The binder covers a mostly helical surface of the antitoxin SocA-like Panacea domain-containing protein from Paenibacillus, where hydrophobic side chains lie among charged and polar ones.

Target sequence: MLIDKSQYSSVPSSIELLFENDKLDIMKILCLIYALSVKRQRYIKASEILFYFALVNYNLIGIFGGNDCITSPNLYFRFQARFKPLLISMEKLGLLELNANVFTKPEDIKFKITIKGRGFFEENKSEFFIELQEKYLETFELVKFTSENSKKLKEGKL

Starting design, a 64-residue minibinder: SAAAEAYRQELLRRLDYAAFGSSKYAELIEGPVTLESIRALPQVLAETFEDPVLREQIVRRFFQ

This is the structural model for those sequences.
């Protein structure tokens, strides 16, 4: 099979493995929650955060009839194990506020960006994160977070 | 294809060699997660890689 170089990200896949990094992923998650909160502040389910993170950062929009693209399924699979600890770390750093009770399922725990979290993103965003924010906003219009779409993402293994 | 895989493996070897021995790269990967270390990411990545063209592309793409 011939692989067209235009099907790769602007950074080769091997370089992306070097950037499997908690600090970078925290900024990408903070960017996402910031984008989700642009119209109003709200508590956002961890499952919604994971859903959009995966669509954008692992190029999984194609599962929903978009473009044919090269995906990074190994990175996505490994990220799922790291995801909840990363959100907890962000809460400990004061970037997010946790909302849960003893009856809340782990996947239904919710997070809201704090004033400190918004300030940290605004102070430290680079051109990369501005572009990432725009990509998140576009993705919110293309694919809605629903039970059906979450199931498709889970079953549309790459 | 075998050519694409060979290219990928060569690029990995170049990146591993460039990052070899860099204490700042080790801190980026293994160090504690703090607001200070997150803030420092663009500079630490720029200082870690010796290939100025590749480093510029990485820093610009991911941190600027």
């Amino acid at each position: 099979m011939l692989i067209d170089k235009s099907q790769y990200s602007s950074v080769p896949s091997s370089i992306e493995l070097l950037f499997e990094n908690d600090k970078l992923d925290i900024m990408k998650i903070l960017c996402l929650i910031y984008a989700l909160s642009v119209k109003r502040q709200r508590y956002i389910k961890a499952s919604e955060i994971l859903f959009y993170f995966a669509l954008v950062n692992y190029n999984l929009i194609g599962i929903f009839g978009g473009n044919d693209c090269i995906t990074s399924p190994n990175l996505y699979f490994r990220f799922q194990a790291r995801f909840k600890p990363l959100l907890i770390s962000m809460e400990k750093l004061g970037l997010l506020e946790l909302n849960a009770n003893v009856f809340t399922k782990p996947e239904d725990i919710k997070f809201k960006i704090t004033i400190k979290g918004r300030g940290f993103f605004e102070e430290n965003k680079s051109e990369f994160f501005i572009e990432l924010q725009e990509k998140y906003l576009e993705t919110f219009e293309l694919v809605k977070f629903t039970s059906e779409n979450s199931k498709k993402l889970k079953e549309g293994k790459l | 294809s075998a050519a694409a895989e060979a290219y990928r493996q060569e690029l990995l070897r170049r990146l591993d060699y460039a990052a070899f021995g860099s204490s700042k790269y080790a801190e980026l990967i293994e160090g504690p997660v703090t607001l200070e270390s997150i803030r420092a990411l663009p500079q630490v990545l720029a200082e870690t890689f010796e290939d100025p063209v590749l480093r510029e592309q990485i820093v610009r793409r991911f941190f600027q």

All structures and binding effects here are computed predictions, not experimental findings. Each round mutates the template, meaning the best binder so far.

## Round 1: Three polar substitutions

L28K+P42N+F62Q alters a loop, helix 2 and helix 3. The starting design cannot be placed reliably on the target, so its contacts are unknown. Computed binding goes up sharply, and this variant becomes the template.

Q62 hydrogen-bonds to target K28 and N57 and rests against F19 and F128. N42 meets target M27 and N124, while binder K28 only grazes target K23. Removing proline may steady helix 2, and glutamine may suit a partly polar site, but their contributions cannot be separated.

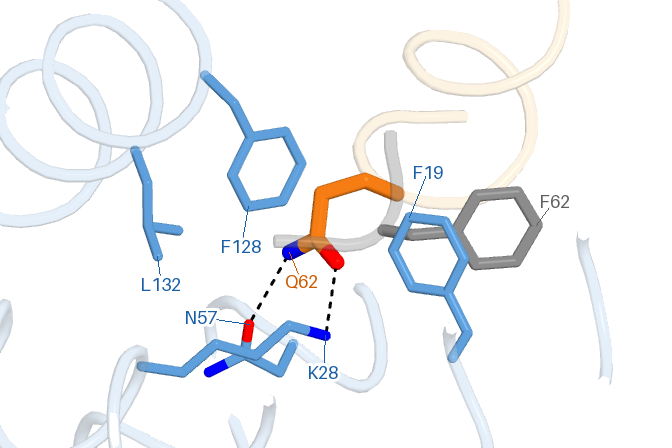
F62Q by target F19, K28, N57 and F128, with the old binder overlaid on the new pose (old side chain gray, new orange, target blue). The close-ups each come from a single predicted structure, whose polar contacts are dashed; the discussion ignores those that don't recur across predictions.

## Round 2: Beside two glutamates

In A3E+F49Y+R55K, A3 has no lasting contact, F49 lies against target E127, F128 and E131, and R55 forms salt bridges with both glutamates. Computed binding holds level, and the template stays. The tyrosine adds a hydrogen bond to E131, while lysine bridges only to E127, so the effects may cancel.

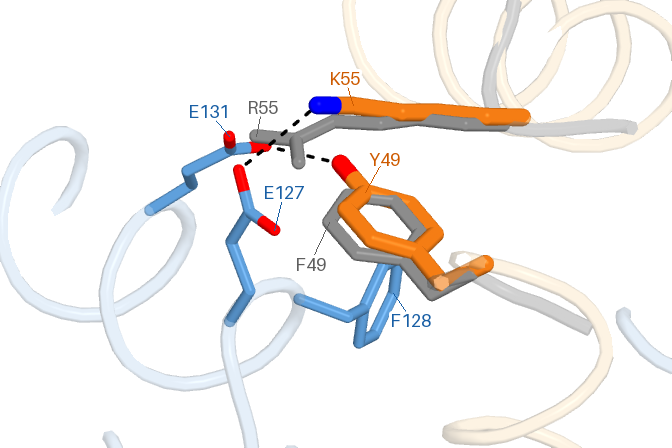
F49Y+R55K beside target E127, F128 and E131.

## Round 3: N-terminus and loop

A4L+E5K+V33M replaces peripheral residues: A4 brushes target Q7, E5 has no steady partner, and V33 skims target D22, K23, I26 and L93. The prediction is a tie, leaving the template in place. M33 sits more snugly, but binder I38 loses target I26, perhaps offsetting that gain.

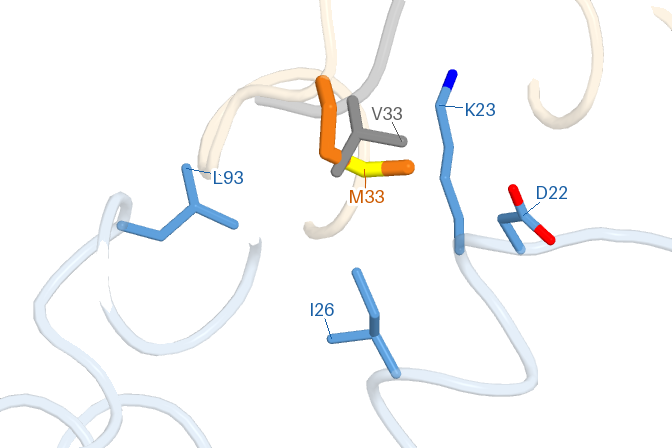
V33M among target D22, K23, I26 and L93.

## Round 4: Conservative exchanges

Before Y7F+L15M+E56D, Y7 touches target Y8, L15 touches target S14 and I15, and E56 is unengaged. The variant comes out even in the prediction and is set aside. None of the new residues holds a contact, suggesting that these helix 1 interactions contribute little.

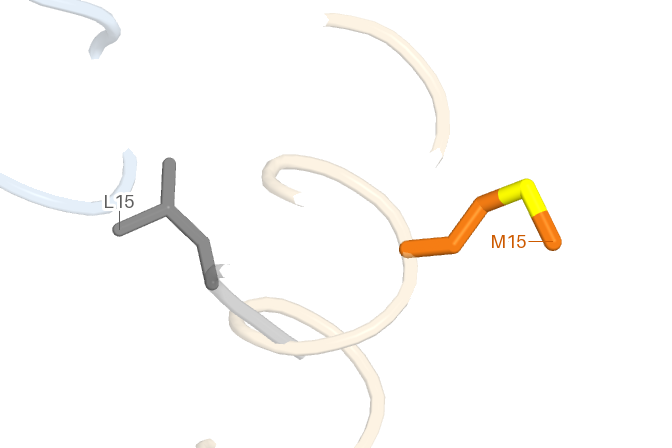
L15M, with the old binder overlaid on the new pose and no target residue near enough to draw.

## Round 5: Helices 2 and 3

L35Q+R61Q+F63V changes three interface residues. L35 lies against target L93, L95 and F120, R61 touches target V11 and F19 and pairs with E16, and F63 covers target E131 and L132.

The variant falls far behind in the prediction and is dropped. It has no dependable bound structure. A polar amide on a hydrophobic patch, a lost salt bridge and a missing ring could each contribute.

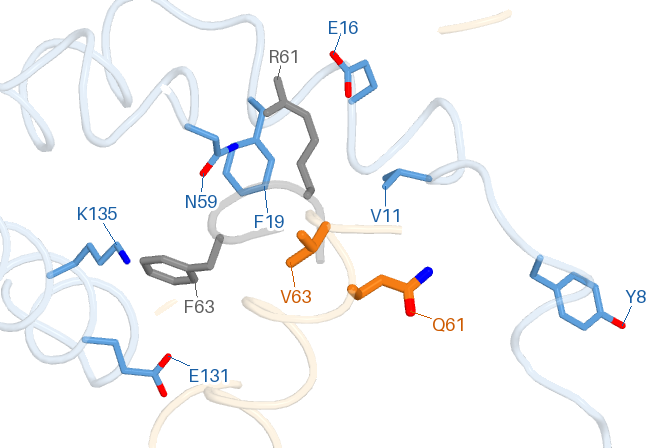
R61Q+F63V overlaid on the template's pose, near target V11, E16, F19 and E131.

## Round 6: Hydroxyls and an amide

In E10S+F49Y+Q62N, E10 has no stable partner, F49 covers target E127, F128 and E131, and Q62 hydrogen-bonds to target K28 and N57. Computed binding hardly moves, so the template stands. The shorter N62 keeps its packing and the K28 bond, and Y49 again bonds to E131. The N57 bond appears dispensable here.

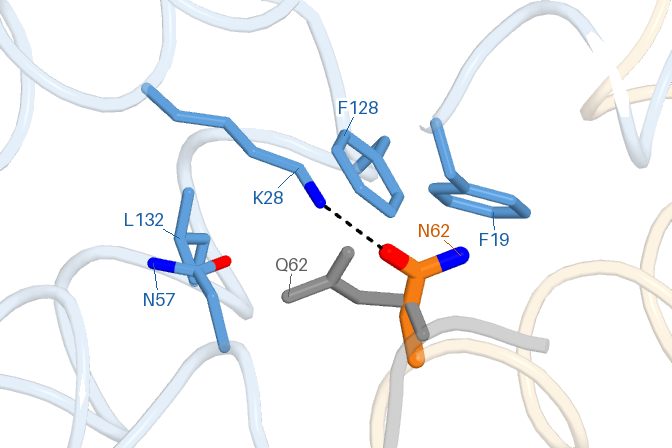
Q62N beside target F19, K28, N57 and F128.

## Round 7: Aromatics on helix 3

R61W+F63L replaces the arginine paired with target E16 and the ring lying on target E131 and L132. Neither design comes out ahead in the prediction, and the template is kept. W61 spreads over target S9, V11, I15, E16 and F19, while L63 touches target F128, E131 and L132. Broader packing may compensate for the salt bridge.

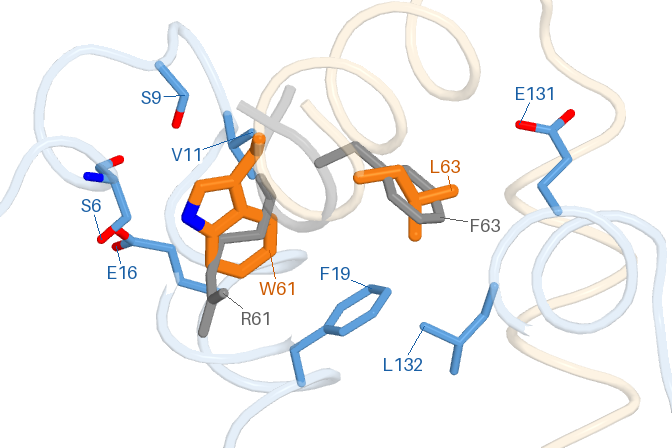
R61W+F63L with target S9, V11, E16, F19, E131 and L132.

## Round 8: Shorter side chains

With K28N+E56D, the outgoing lysine only brushes target K23, and the glutamate has no lasting contact. Computed binding is essentially unchanged, and neither mutation is kept. Neither new residue engages the target, which probably explains the tolerance.

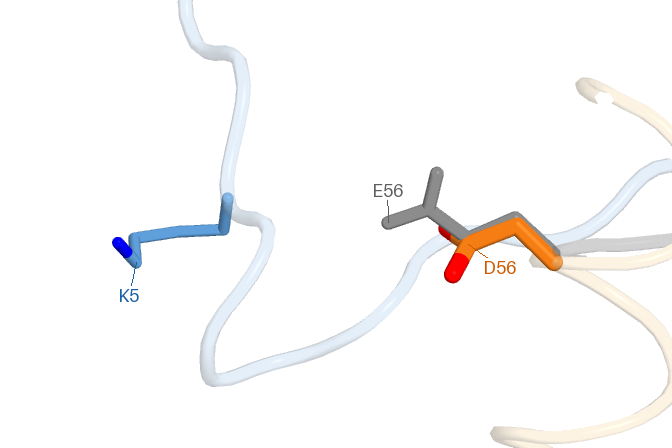
E56D with target K5.

## Round 9: Rearranging charge

D16L+I38K replaces an aspartate that grazes target S14 and an isoleucine nestled among target K23, I26, M27 and F120. Computed binding goes down steeply, and the template stays. The variant cannot be placed with confidence. Lysine in a hydrophobic site beside target K23 is a plausible cause, although D16L is not tested separately.

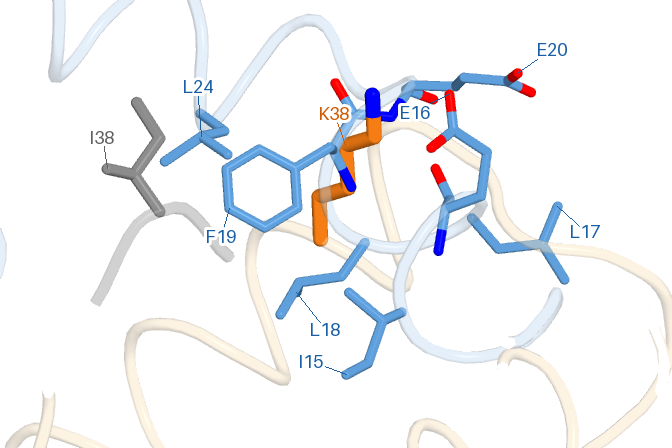
I38K overlaid on the template's pose, with target I15, L18, F19 and L24.

## Round 10: The loop and later helices

Before I29G+S37T+Q57R, the I29 backbone hydrogen-bonds to target N21 and K23, S37 touches target K23, and Q57 touches target I15. The variant comes out ahead in the prediction and becomes the template.

G29 loses contact, T37 only skims K23, and R57 stays on I15, so these contacts do not explain the gain. A more flexible loop may help neighbors settle: binder A19 gains a backbone hydrogen bond to target K23, and binder F20 reaches target L17.

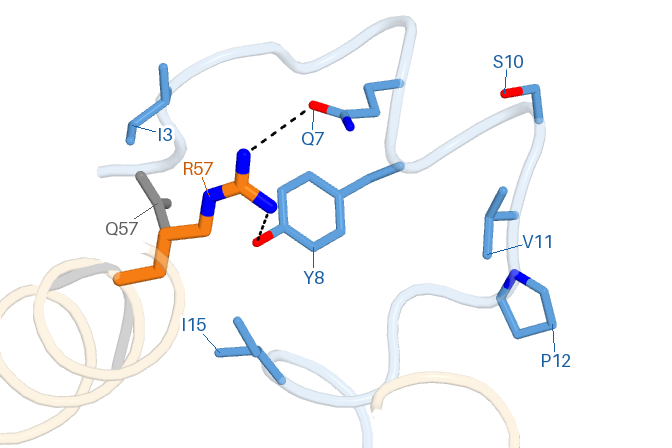
Q57R near target V11, P12 and I15.

## Round 11: Entering helix 2

V33D+L35T replaces a valine against target K23 and the leucine on target L93, L95 and F120. A large drop in computed binding follows, and the variant, which lacks a reliable pose, is discarded. Both polar replacements of L35 accompany large losses, suggesting that this patch needs a hydrophobic partner, though neither is tested alone.

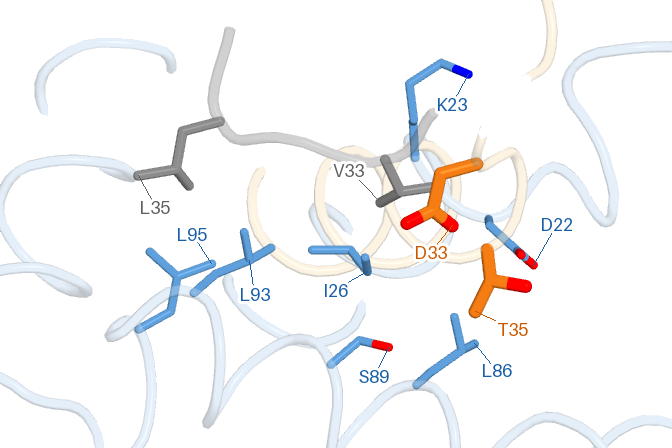
V33D+L35T overlaid on the template's pose, near target D22, K23, L93 and L95.

## Round 12: Across the helices

In D16E+F49Y+R57Q, D16 grazes target S14, F49 covers target E127, F128 and E131, and R57 touches target I15. The prediction is level, so the template remains. Binder E16 hydrogen-bonds to S14, Y49 bonds to E131, and Q57 adds target P12. Such bonds may gain little because they compete with water.

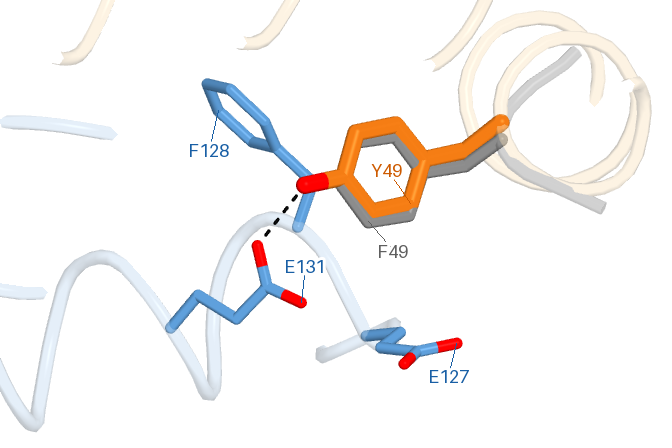
F49Y against target E127, F128 and E131.

## Round 13: Three neighbors

R61M+Q62L+F63S replaces the salt-bridge partner of target E16, the amide bonded to target K28 and N57, and the ring on target E131, L132 and K135. Computed binding goes down, and the template is retained.

M61 touches only target I15, L62 meets target L18, L24 and F128 without hydrogen bonds, and S63 just reaches target N59. Lost polar pairing and lost bulk may both matter.

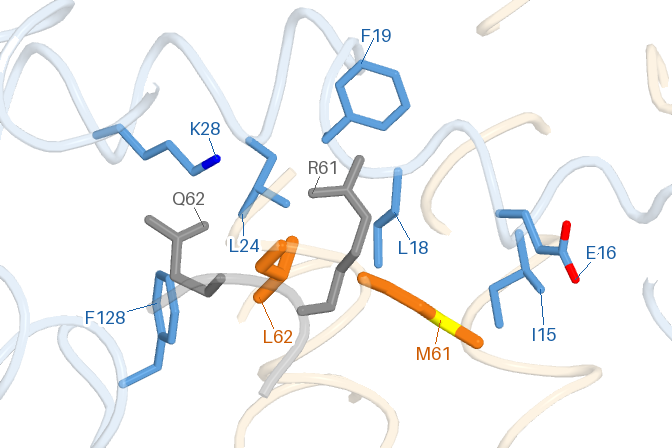
R61M+Q62L among target I15, E16, L18, L24, K28 and F128.

## Round 14: Positions 16 and 61

D16E+R61H revisits the aspartate near target S14 and the arginine that touches target I15 and F19 and pairs with E16. The pair comes out ahead in the prediction, giving a new template.

Binder E16 lies against target L18, and H61 against target I15, E16 and F19 without a salt bridge. A compact polar ring may suit this mixed surface. D16E brings no net gain in round 12, but its companions differ there, so the credit remains unassigned.

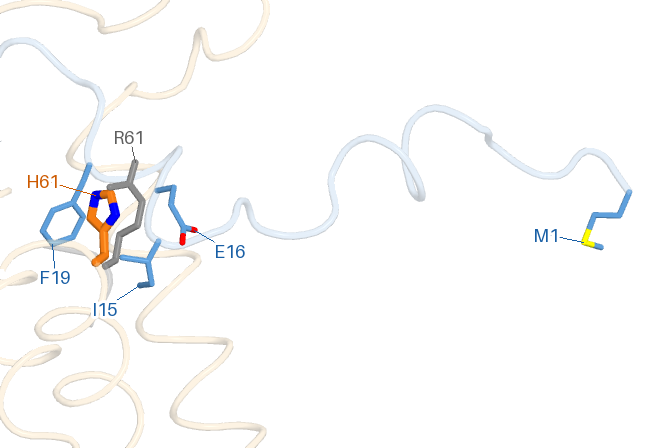
R61H beside target I15, E16 and F19.

## Round 15: Two aromatics and a lysine

Before L15F+N42W+H61K, L15 touches target L18, N42 touches target M27 and N124, and H61 covers target I15, E16 and F19. The prediction puts this variant behind, so it is not kept.

W42 adds target F120, F121 and F129, F15 shifts to target S14 and L24, and K61 touches only target L18 and F19. Binder E16 and F20 both lose target L18, so the added bulk may disturb the fit elsewhere.

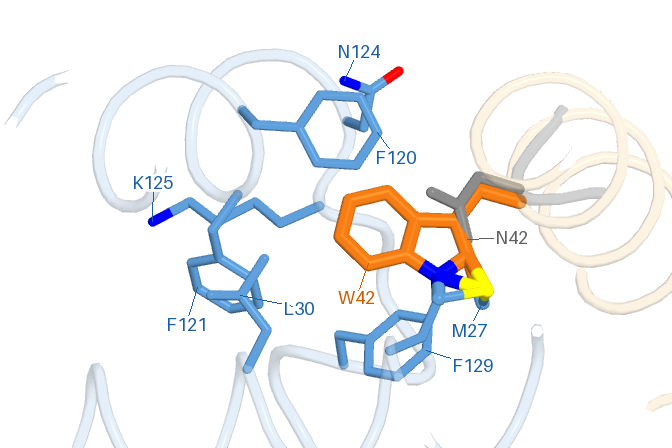
N42W among target M27, F120, F121, N124 and F129.

## Round 16: Aliphatic swaps and a histidine

In I38L+L45V+Q64H, I38 sits among target K23, I26, M27 and F120, L45 touches target F19, F128 and F129, and Q64 brushes target N59. Computed binding stays about the same, and the template holds. L38 keeps the same partners, V45 loses F129, and the H64 backbone bonds to N59. Retaining hydrophobic character probably preserves the fit.

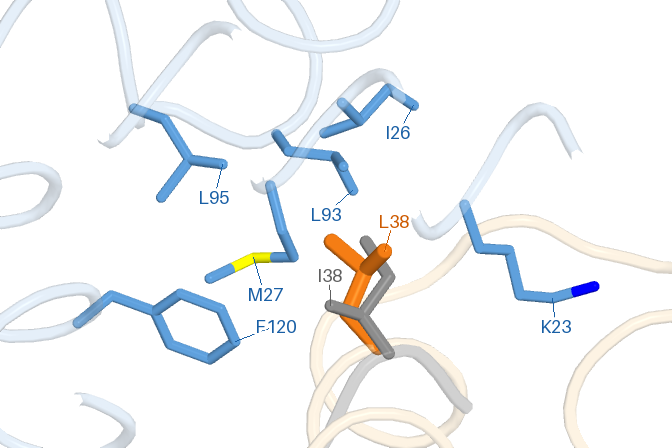
I38L among target K23, I26, M27 and F120.

## What this target wants

The best design is the round 14 template, far ahead of the start in predicted binding. It carries D16E+L28K+I29G+S37T+P42N+Q57R+R61H+F62Q.

Its sequence: SAAAEAYRQELLRRLEYAAFGSSKYAEKGEGPVTLETIRALNQVLAETFEDPVLRERIVRHQFQ

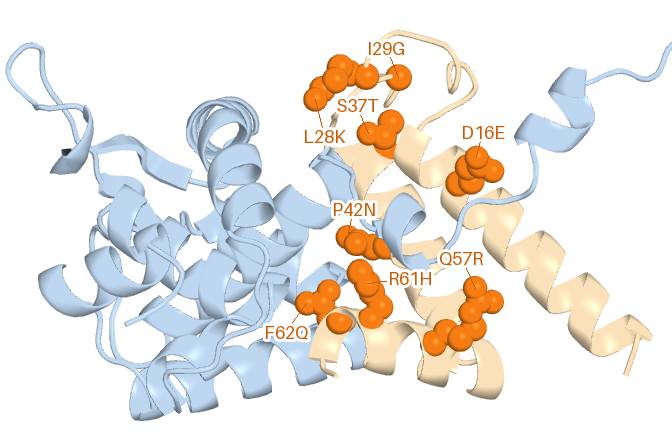
The whole final complex, target pale blue and binder pale orange, with side chains that differ from the start as orange spheres.

The predictions favor an aliphatic face on helix 2: L35 on target L93, L95 and F120, isoleucine or leucine at 38 on target I26 and M27, and leucine or valine at 45 on target F19 and F128. Asparagine at 42 fits between target M27 and N124.

On helix 3, they favor histidine at 61 over target I15, E16 and F19, an amide at 62 bonded to target K28, and phenylalanine or leucine at 63 against target L132. Around this core, helix 1 covers target L18, and binder R39 and R55 pair with target E123 and E131.

The predictions disfavor polar or charged residues at 35 and 38 and small ones at 63, although all of these are tested alongside other mutations. Extra bulk or an extra peripheral hydrogen bond does not reliably raise computed binding.